# Designing a nanobody against TonB

The target is the energy transducer TonB from Desulfovibrio.

Target sequence: MENYIHNFMETVRQYWAFASPQGESMACTIDVDVSPDGEIVAYKLIKSSGNKYFDNSALNALVRTQRSGVRLPPPEPLPKGLTIIFNLPKSSRR

Starting nanobody, numbered sequentially along the chain: QVQLVESGGGLVQAGGSLRLSCAASGRTDDIFAMGWFRQAPGKEREIVGAIFSLDDILYYADSVRGRVTISRDYAQNTVYLQMNSLKPEDTAVYYCAAGEPGRRLGLKKAEDWQYWGQGTQVTVSS

Predicted starting complex, target first:
């Protein structure tokens, strides 16, 4: 399960586009429903980052993954879906 | 507290084109997705397509792919559905819908969408 979640996030991250103006750290949490054949079928923002553009960019990454046709079948059924964190750690730039 | 108003429906001959508009007002900053649904007589409401906030990512249902285009006018908070090569089976009431990021959104599940317009009739004659 941990390897699946990691691979799922790496795949979704390929579709994620967001640029922080000041390199601030941000995070949001999204519940994702995944079908047994690995299709994303629903999403819900459950914890906002406090930035609507960041939150929507994370949701858009899921939409792009869904639309791409990429299938990521889970190793076992996910009746409660996945709870995933999209984070942008603080930049080391000054 | 989002209001959606559709316009542009009407009678058109098969093979013709029609452009529907959906004007959004109120707390539009809370909208993640805007979509078009249609309901033909005796049928369930089905998705036609959707546009997603920020990047204008587009989704089209297979039944209309290649014949419709969704676009947005940010200045007027308006989303358009351009329909081409119309067929009698496209006859339906067309609805604009909107979804918030904090609510579950199954893209094809009409019951998951929070805001709805009153609908606009499209009739395609043979």
């Amino acid at each position: 399960m941990e390897n699946y979640i990691h691979n799922f996030m790496e795949t979704v991250r390929q579709y994620w586009a967001f640029a922080s103006p000041q390199g601030e750290s941000m995070a949001c949490t999204i519940d994702v429903d995944v079908s047994p054949d690995g299709e994303i079928v629903a999403y819900k923002l459950i914890k906002s980052s406090g930035n609507k553009y960041f939150d929507n960019s994370a949701l858009n990454a899921l939409v792009r993954t869904q639309r791409s046709g990429v299938r990521l079948p889970p190793p076992e059924p996910l009746p409660k879906g996945l709870t995933i964190i999209f984070n942008l750690p603080k930049s080391s730039r000054r | 507290q989002v209001q959606l108003v559709e316009s542009g429906g009407g009678l058109v001959q098969a093979g013709g084109s029609l452009r529907l508009s959906c004007a959004a007002s109120g707390r539009t900053d809370d909208i993640f997705a805007m979509g078009w649904f249609r309901q033909a007589p005796g049928k369930e409401r089905e998705i036609v397509g959707a546009i997603f906030s920020l990047d204008d990512i587009l989704y089209y249902a297979d039944s209309v792919r290649g014949r419709v285009t969704i676009s947005r006018d940010y200045a007027q908070n308006t989303v358009y559905l351009q329909m081409n090569s119309l067929k009698p089976e496209d006859t339906a009431v067309y609805y604009c819908a909107a979804g918030e990021p904090g609510r579950r959104l199954g893209l094809k599940k009409a019951e998951d969408w929070q805001y709805w317009g009153q609908g606009t009739q499209v009739t395609v004659s043979s």

All structures and binding effects described here come from prediction, not from measurement.

## The helical face

Step 1 puts tyrosine in place of the binder's Phe32, a CDR1 residue that rests against the target's Tyr43, Leu59 and Val63. The variant scores far below the starting design, which remains the incumbent. No reliable pose emerges; perhaps the added hydroxyl is hard to accommodate on this largely nonpolar patch.

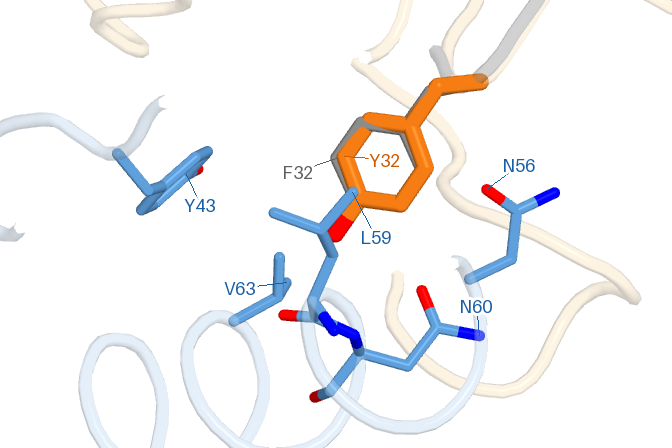
Tyrosine in place of Phe32, overlaid on the earlier pose near target Tyr43, Leu59 and Val63, with the old side chain gray, the new one orange and target residues blue. Only one of the repeated predictions is pictured each time, with dashes for its possible hydrogen bonds; only those that persist from model to model count as bonds in the text.

Step 2 tries valine in place of Ile57 in CDR2, which lies against the target's Asn60, Val63, Arg64 and Arg67. Predicted binding is improved, and this design becomes the incumbent. Valine keeps the packing on Asn60 and Arg64. Elsewhere, the binder's Asp29 gains a backbone hydrogen bond to target Lys52, Phe32 reaches target Asn56 and Leu107 reaches target Gln66, although Asp55 stops packing on Arg64. The shorter side chain may let the loops settle differently on the helix.

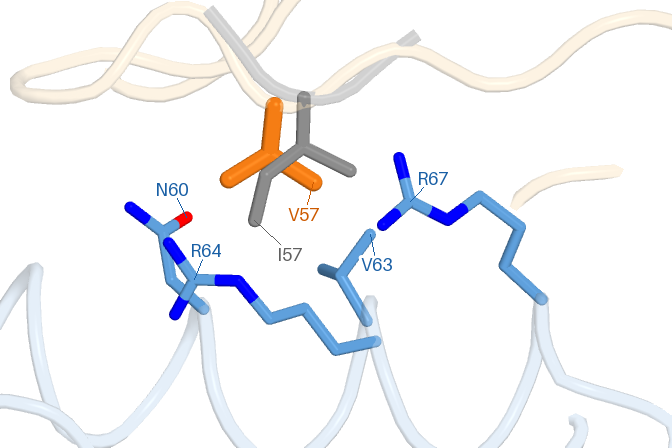
Valine in place of Ile57, with target Asn60, Val63, Arg64 and Arg67.

Step 3 combines methionine in place of Leu58, which makes a backbone hydrogen bond to target Arg67, with histidine in place of Leu107, the CDR3 residue touching target Gln66. The pair underperforms badly in silico. Met58 keeps the bond, and His107 hydrogen-bonds to target Tyr43 while packing on it, Val63 and Gln66; binder Arg104 loses its packing on target Lys44. These contacts do not readily explain so large a drop.

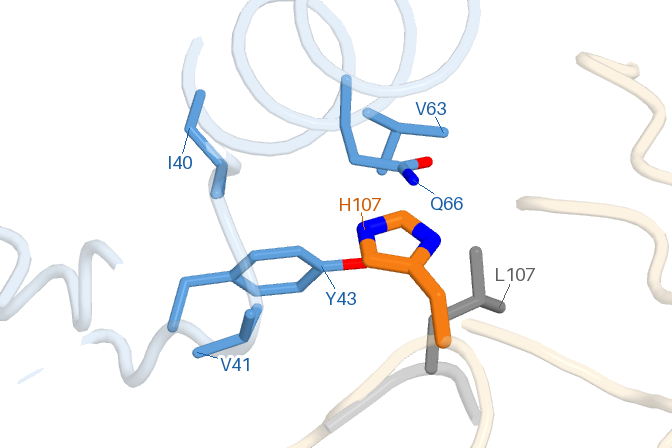
Histidine in place of Leu107, with target Tyr43, Val63 and Gln66.

Step 4 returns to tyrosine in place of Phe32, whose ring now sits on the target's Asn56, Leu59 and Val63. The predicted effect is strongly negative, with no dependable pose. Valine at binder position 57 is evidently not enough to make the hydroxyl acceptable.

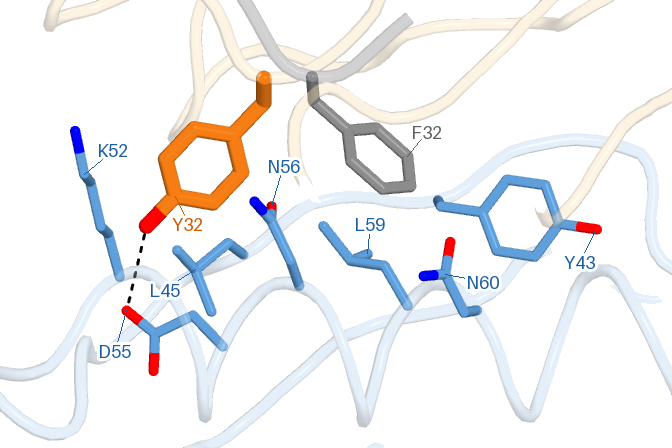
Tyrosine in place of Phe32, with target Asn56, Leu59 and Asn60.

Step 5 introduces leucine in place of Asp29, which has the backbone hydrogen bond to target Lys52, and serine in place of Asp55, which forms a salt bridge with target Arg64. The variant scores far below the incumbent and cannot be placed with confidence. Removing acidic groups near basic target residues is a plausible cause, though the substitutions cannot be judged separately.

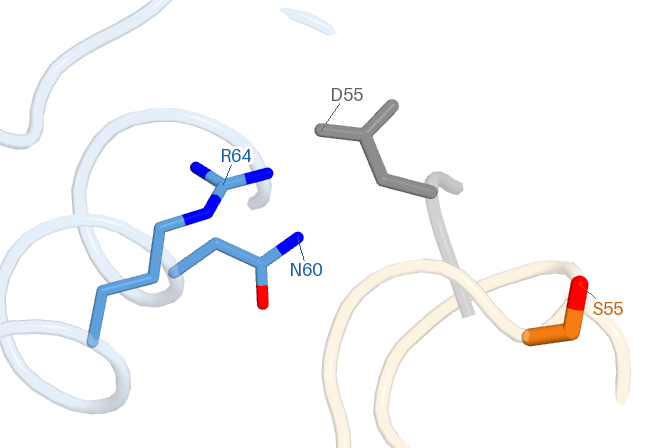
Serine in place of Asp55, overlaid on the earlier pose beside target Asn60 and Arg64.

## The strands and the neighboring helix

Step 6 pairs arginine in place of Ser53, a CDR2 residue with a backbone hydrogen bond to target Asn60, with threonine in place of Arg104. That CDR3 arginine forms a salt bridge with the target's Asp33 and lies across its Ala42 and Lys44. Predicted binding is sharply reduced, and the pose is uncertain. Arginine may crowd the helix, or threonine may cover too little of the strands.

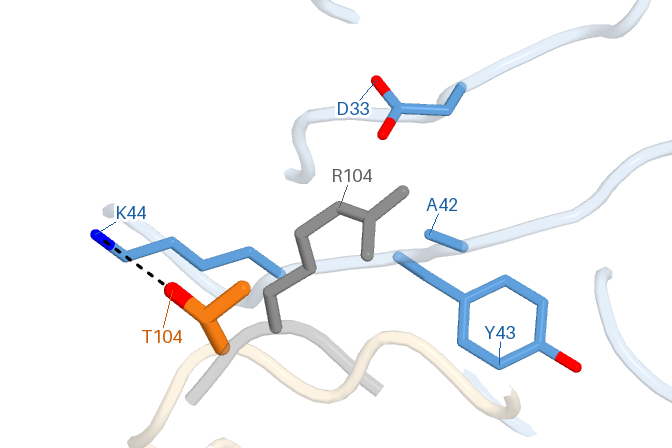
Threonine in place of Arg104, with target Asp33, Ala42, Tyr43 and Lys44.

Step 7 uses isoleucine in place of Leu58, the backbone partner of target Arg67, and asparagine in place of Leu105, which packs on target Tyr43 and bonds to it backbone to backbone. The modelled interface deteriorates severely, leaving no trustworthy pose. Asparagine could in principle keep the backbone bond but is a poorer nonpolar partner for the ring, which may contribute.

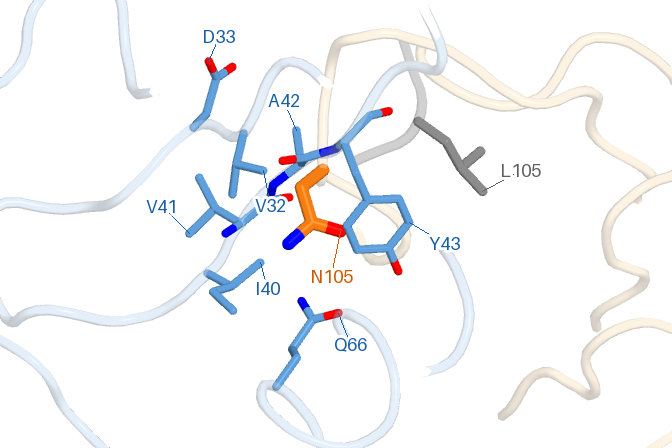
Asparagine in place of Leu105, overlaid on the earlier pose near target Val41, Ala42 and Tyr43.

Step 8 places tryptophan in place of Arg104, giving up the side chain that pairs with target Asp33, and isoleucine in place of Leu107, next to target Gln66. This design outperforms the incumbent in silico, and both substitutions are carried forward. Trp104 spreads over the target's Asp31, Val32, Asp33, Ala42, Tyr43 and Lys44, while Ile107 still touches Gln66. Binder Lys109 takes over the salt bridge to Asp33 and packs on target Val41; Val57 gains target Val63, and Leu105 loses its packing on Tyr43. A broad, flat ring probably suits the strand surface, though isoleucine may share the credit.

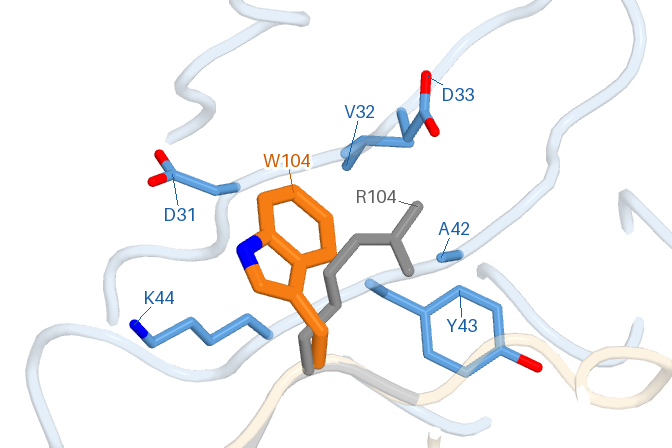
Tryptophan in place of Arg104, with target Asp31, Val32, Asp33, Ala42, Tyr43 and Lys44.

Step 9 tests valine in place of Tyr59, which leans on target Arg67, and asparagine in place of Asp112, which only grazes target Ala42. The predicted effect is strongly negative, and no clear pose results. Losing an aromatic partner for the arginine could matter, as could a change in CDR3 shape.

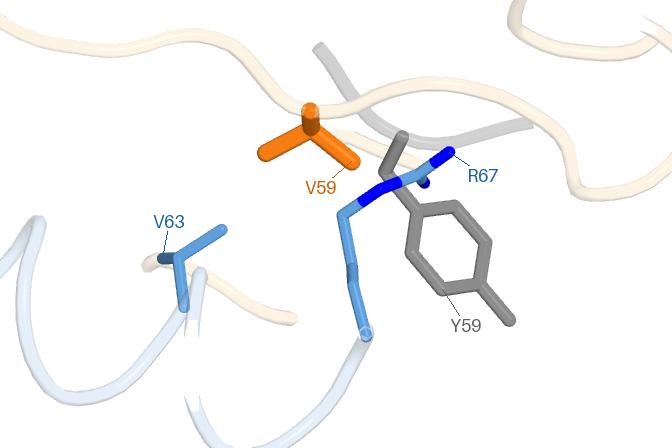
Valine in place of Tyr59, with target Val63 and Arg67.

Step 10 has arginine in place of Pro101, a CDR3 residue that packs on target Leu45 and shares a backbone hydrogen bond with it. The variant falls far below the incumbent in silico. Arg101 keeps both interactions and reaches target Leu59, but the binder's Asp29, Ile107 and Lys109 lose their contacts with Lys52, Gln66 and Val41, respectively. A long, charged side chain between target leucines may displace the surrounding loops.

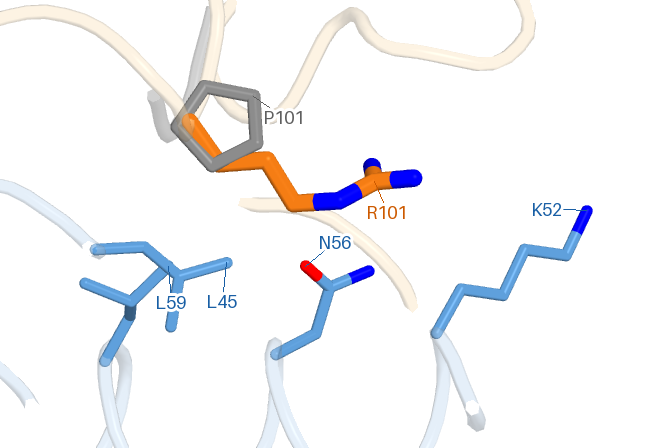
Arginine in place of Pro101, with target Leu45, Lys52, Asn56 and Leu59.

Step 11 brings arginine in place of Phe32, now against the target's Asn56, Leu59, Asn60 and Val63, and arginine in place of Trp104, which covers the strands. Predicted binding is greatly reduced. Arg32 touches Leu59 and hydrogen-bonds to Asn60, while Arg104 recovers its original salt bridge and narrower footprint. Binder Asp55 also bonds to Asn60, but Asp29, Pro101 and Ile107 all lose contacts. The new polar interactions apparently fail to repay the lost aromatic packing.

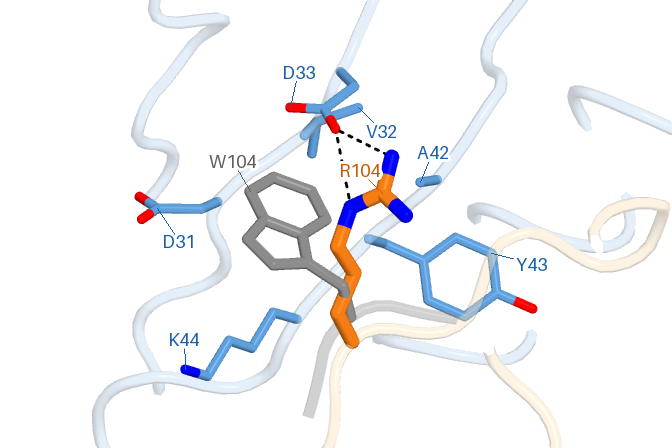
Arginine in place of Trp104, with target Asp31, Asp33, Ala42 and Lys44.

Step 12 sets valine in place of Pro101, on target Leu45, and valine in place of Trp104, on the adjoining strand surface. The design underperforms by a wide margin in silico and has no convincing pose. Valine is nonpolar, but presumably supplies neither proline's backbone restraint nor tryptophan's breadth.

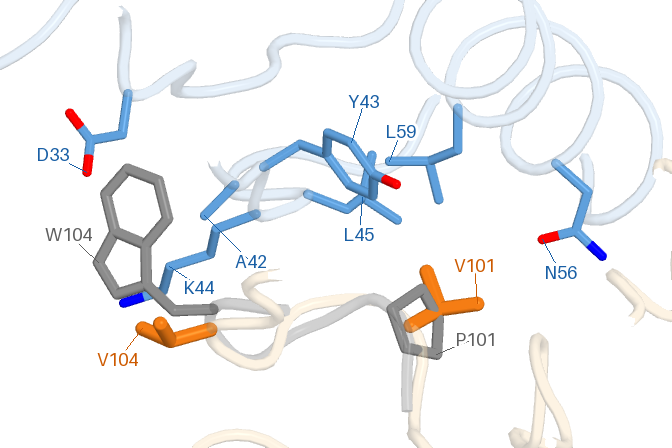
Valine in place of both Trp104 and Pro101, overlaid on the earlier pose near target Asp33, Lys44 and Leu45.

## CDR2 and the rim of the interface

Step 13 joins isoleucine in place of Phe52, which touches target Val63, with methionine in place of Ile107, which touches target Gln66. The modelled interface deteriorates markedly, and the binder's position is unresolved. Both substitutions preserve nonpolar character, so shape may be what matters at one or both sites.

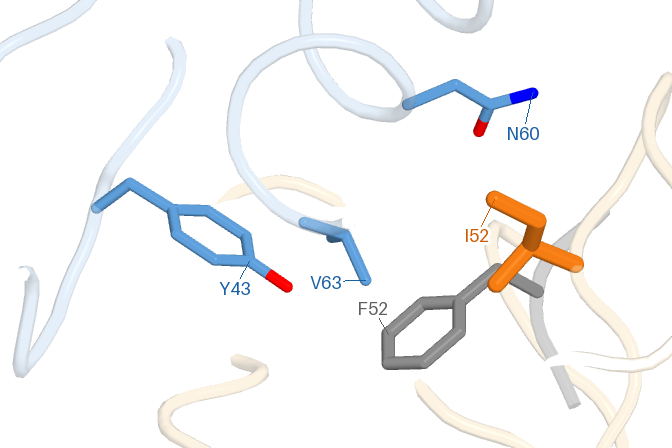
Isoleucine in place of Phe52, with target Tyr43, Asn60 and Val63.

Step 14 tries isoleucine in place of Asp55, the salt-bridge partner of target Arg64, and methionine in place of Gly106, which just brushes target Val41 and Ala42. The pair scores far below the incumbent, with no reliable pose. As in step 5, the lost salt bridge is a suspect, but a second substitution clouds the reading.

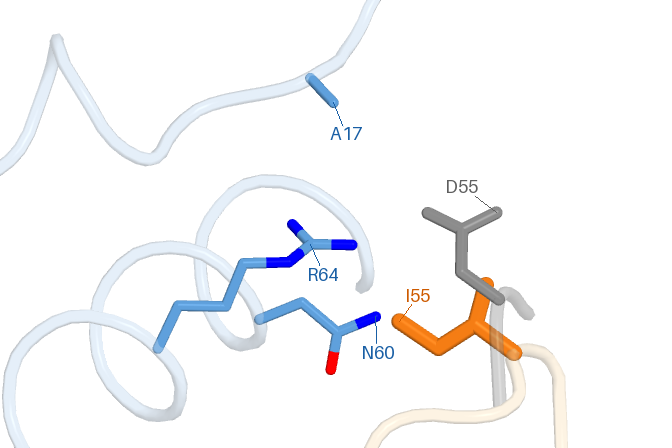
Isoleucine in place of Asp55, overlaid on the earlier pose near target Ala17, Asn60 and Arg64.

Step 15 takes asparagine in place of Leu58, backbone-bonded to target Arg67, and leucine in place of Pro101, which holds target Leu45. Predicted binding is reduced. Asn58 keeps its bond, whereas Leu101 leaves Leu45 and only skims target Asn56 and Leu59. Binder Asp30 gains a salt bridge to target Lys52 and Leu105 packs on target Tyr43 again, but Ile107 and Lys109 lose packing. The loosened hold on the strand edge may account for the decline in this combination.

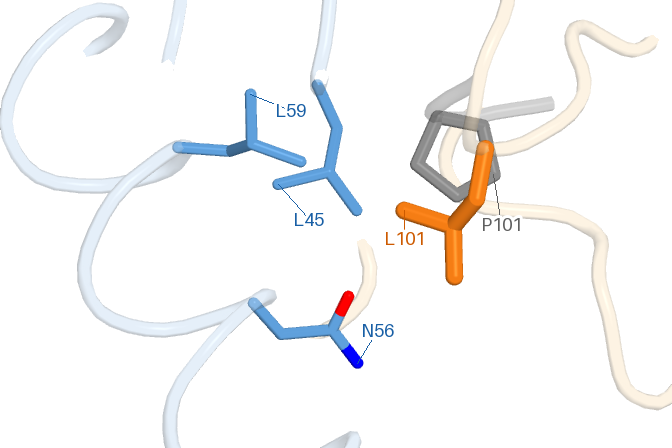
Leucine in place of Pro101, with target Leu45, Asn56 and Leu59.

Step 16 makes a single substitution, arginine in place of Asp55, opposite target Arg64. The predicted effect is strongly negative, and no credible pose is found. An attraction has presumably become a repulsion, consistent with the other losses that accompany removal of this aspartate.

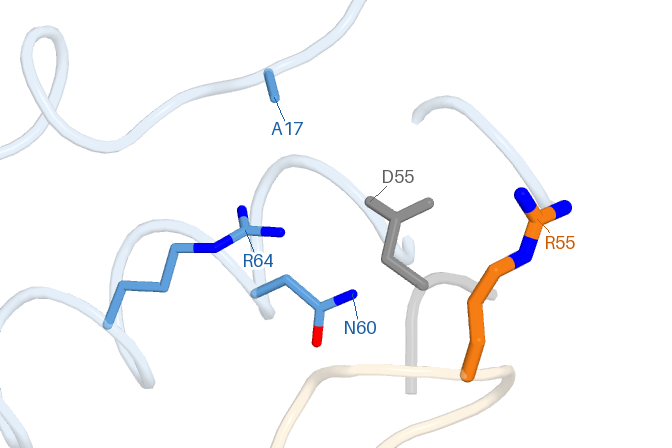
Arginine in place of Asp55, overlaid on the earlier pose near target Ala17, Asn60 and Arg64.

Step 17 combines glycine in place of Leu54, which packs on target Tyr53 and Asn56, with asparagine in place of Gly106, at the fringe of target Val41 and Ala42. The design scores above the incumbent and replaces it. Gly54 scarcely meets target Asn56 and Asn60, while Asn106 packs on Val41. The binder's Asp55 and Leu105 now pack on target Arg64 and Tyr43. Ile107 leaves target Gln66, and binder Lys108 and Lys109 lose salt bridges to target Glu39 and Asp33. Glycine may let CDR2 seat more closely, or asparagine may steady CDR3; the pair does not reveal which.

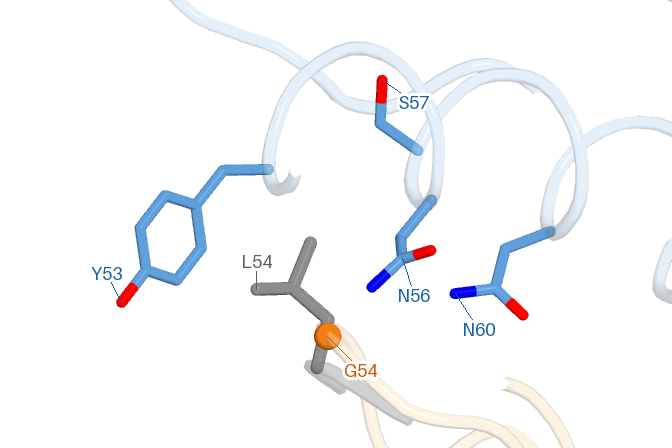
Glycine in place of Leu54, with target Tyr53, Asn56, Ser57 and Asn60.

Step 18 introduces threonine in place of Leu58, with its backbone bond to target Arg67, and lysine in place of Arg103, which lightly touches target Tyr43 and Lys44. Predicted binding is essentially unchanged, and the incumbent stays. Both positions keep their contacts, although binder Asp29 loses its bond to target Lys52. A backbone interaction and a marginal contact plausibly leave some freedom in side-chain choice.

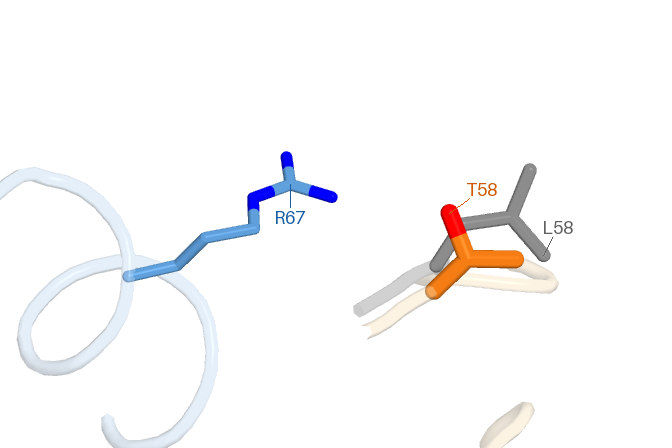
Threonine in place of Leu58, with target Arg67.

## The junction of helix and strand

Step 19 pairs tyrosine in place of Phe32, on the target's Asn56, Leu59, Asn60 and Val63, with leucine in place of Pro101, on target Leu45. The variant scores about level with the incumbent and is not adopted. Tyr32 packs on Asn56 and Leu59 and hydrogen-bonds to Asn60, including its backbone. Leu101 packs on Leu45 without the backbone bond. Both substitutions appeared earlier in poorer designs, so their cost seems to depend on context: Gly54 or Leu101 may help the hydroxyl find a partner.

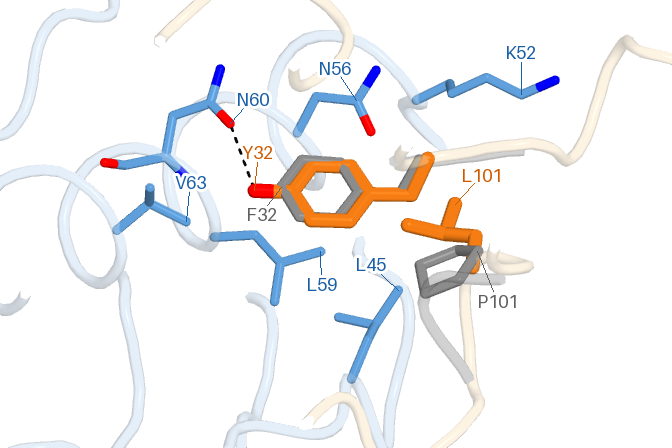
Tyrosine in place of Phe32 and leucine in place of Pro101, with target Leu45, Asn56, Leu59 and Asn60.

## The whole interface

The best design is that of step 17, which carries Gly54, Val57, Trp104, Asn106 and Ile107. It far outperforms the starting nanobody in silico, and its interface is predicted with confidence.

Final sequence: QVQLVESGGGLVQAGGSLRLSCAASGRTDDIFAMGWFRQAPGKEREIVGAIFSGDDVLYYADSVRGRVTISRDYAQNTVYLQMNSLKPEDTAVYYCAAGEPGRWLNIKKAEDWQYWGQGTQVTVSS

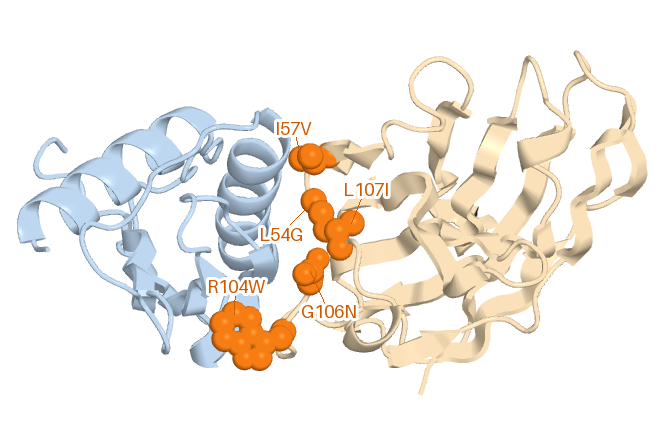
The final complex, with the target pale blue, the binder pale orange and side chains that differ from the start as orange spheres.

On the target's helix, the predictions favor an aromatic ring at binder position 32 over Leu59 and Val63, a compact valine at 57, and an aspartate at 55 facing Arg64. They support keeping the binder's Phe52 and Tyr59, though each was only changed as part of a pair. Binder positions 53 and 58 contribute backbone hydrogen bonds to target Asn60 and Arg67, and position 54 needs no bulk, at least alongside Asn106.

On the strands, the predictions favor binder Pro101 and Leu105, which pair their backbones with target Leu45 and Tyr43 and add nonpolar packing. The preferred design also lays Trp104 across the strand surface, with Asn106 on target Val41 and Ile107 on target Tyr43.

The predictions disfavor arginine at binder positions 55 and 101, and designs with arginine at 32 or 53, or a small residue at 104, also fare poorly. Tyrosine at 32 is tolerated in only one of the settings tried. Overall, they favor well-fitted packing, paired backbones and the salt bridge to target Arg64 over simply adding polar contacts.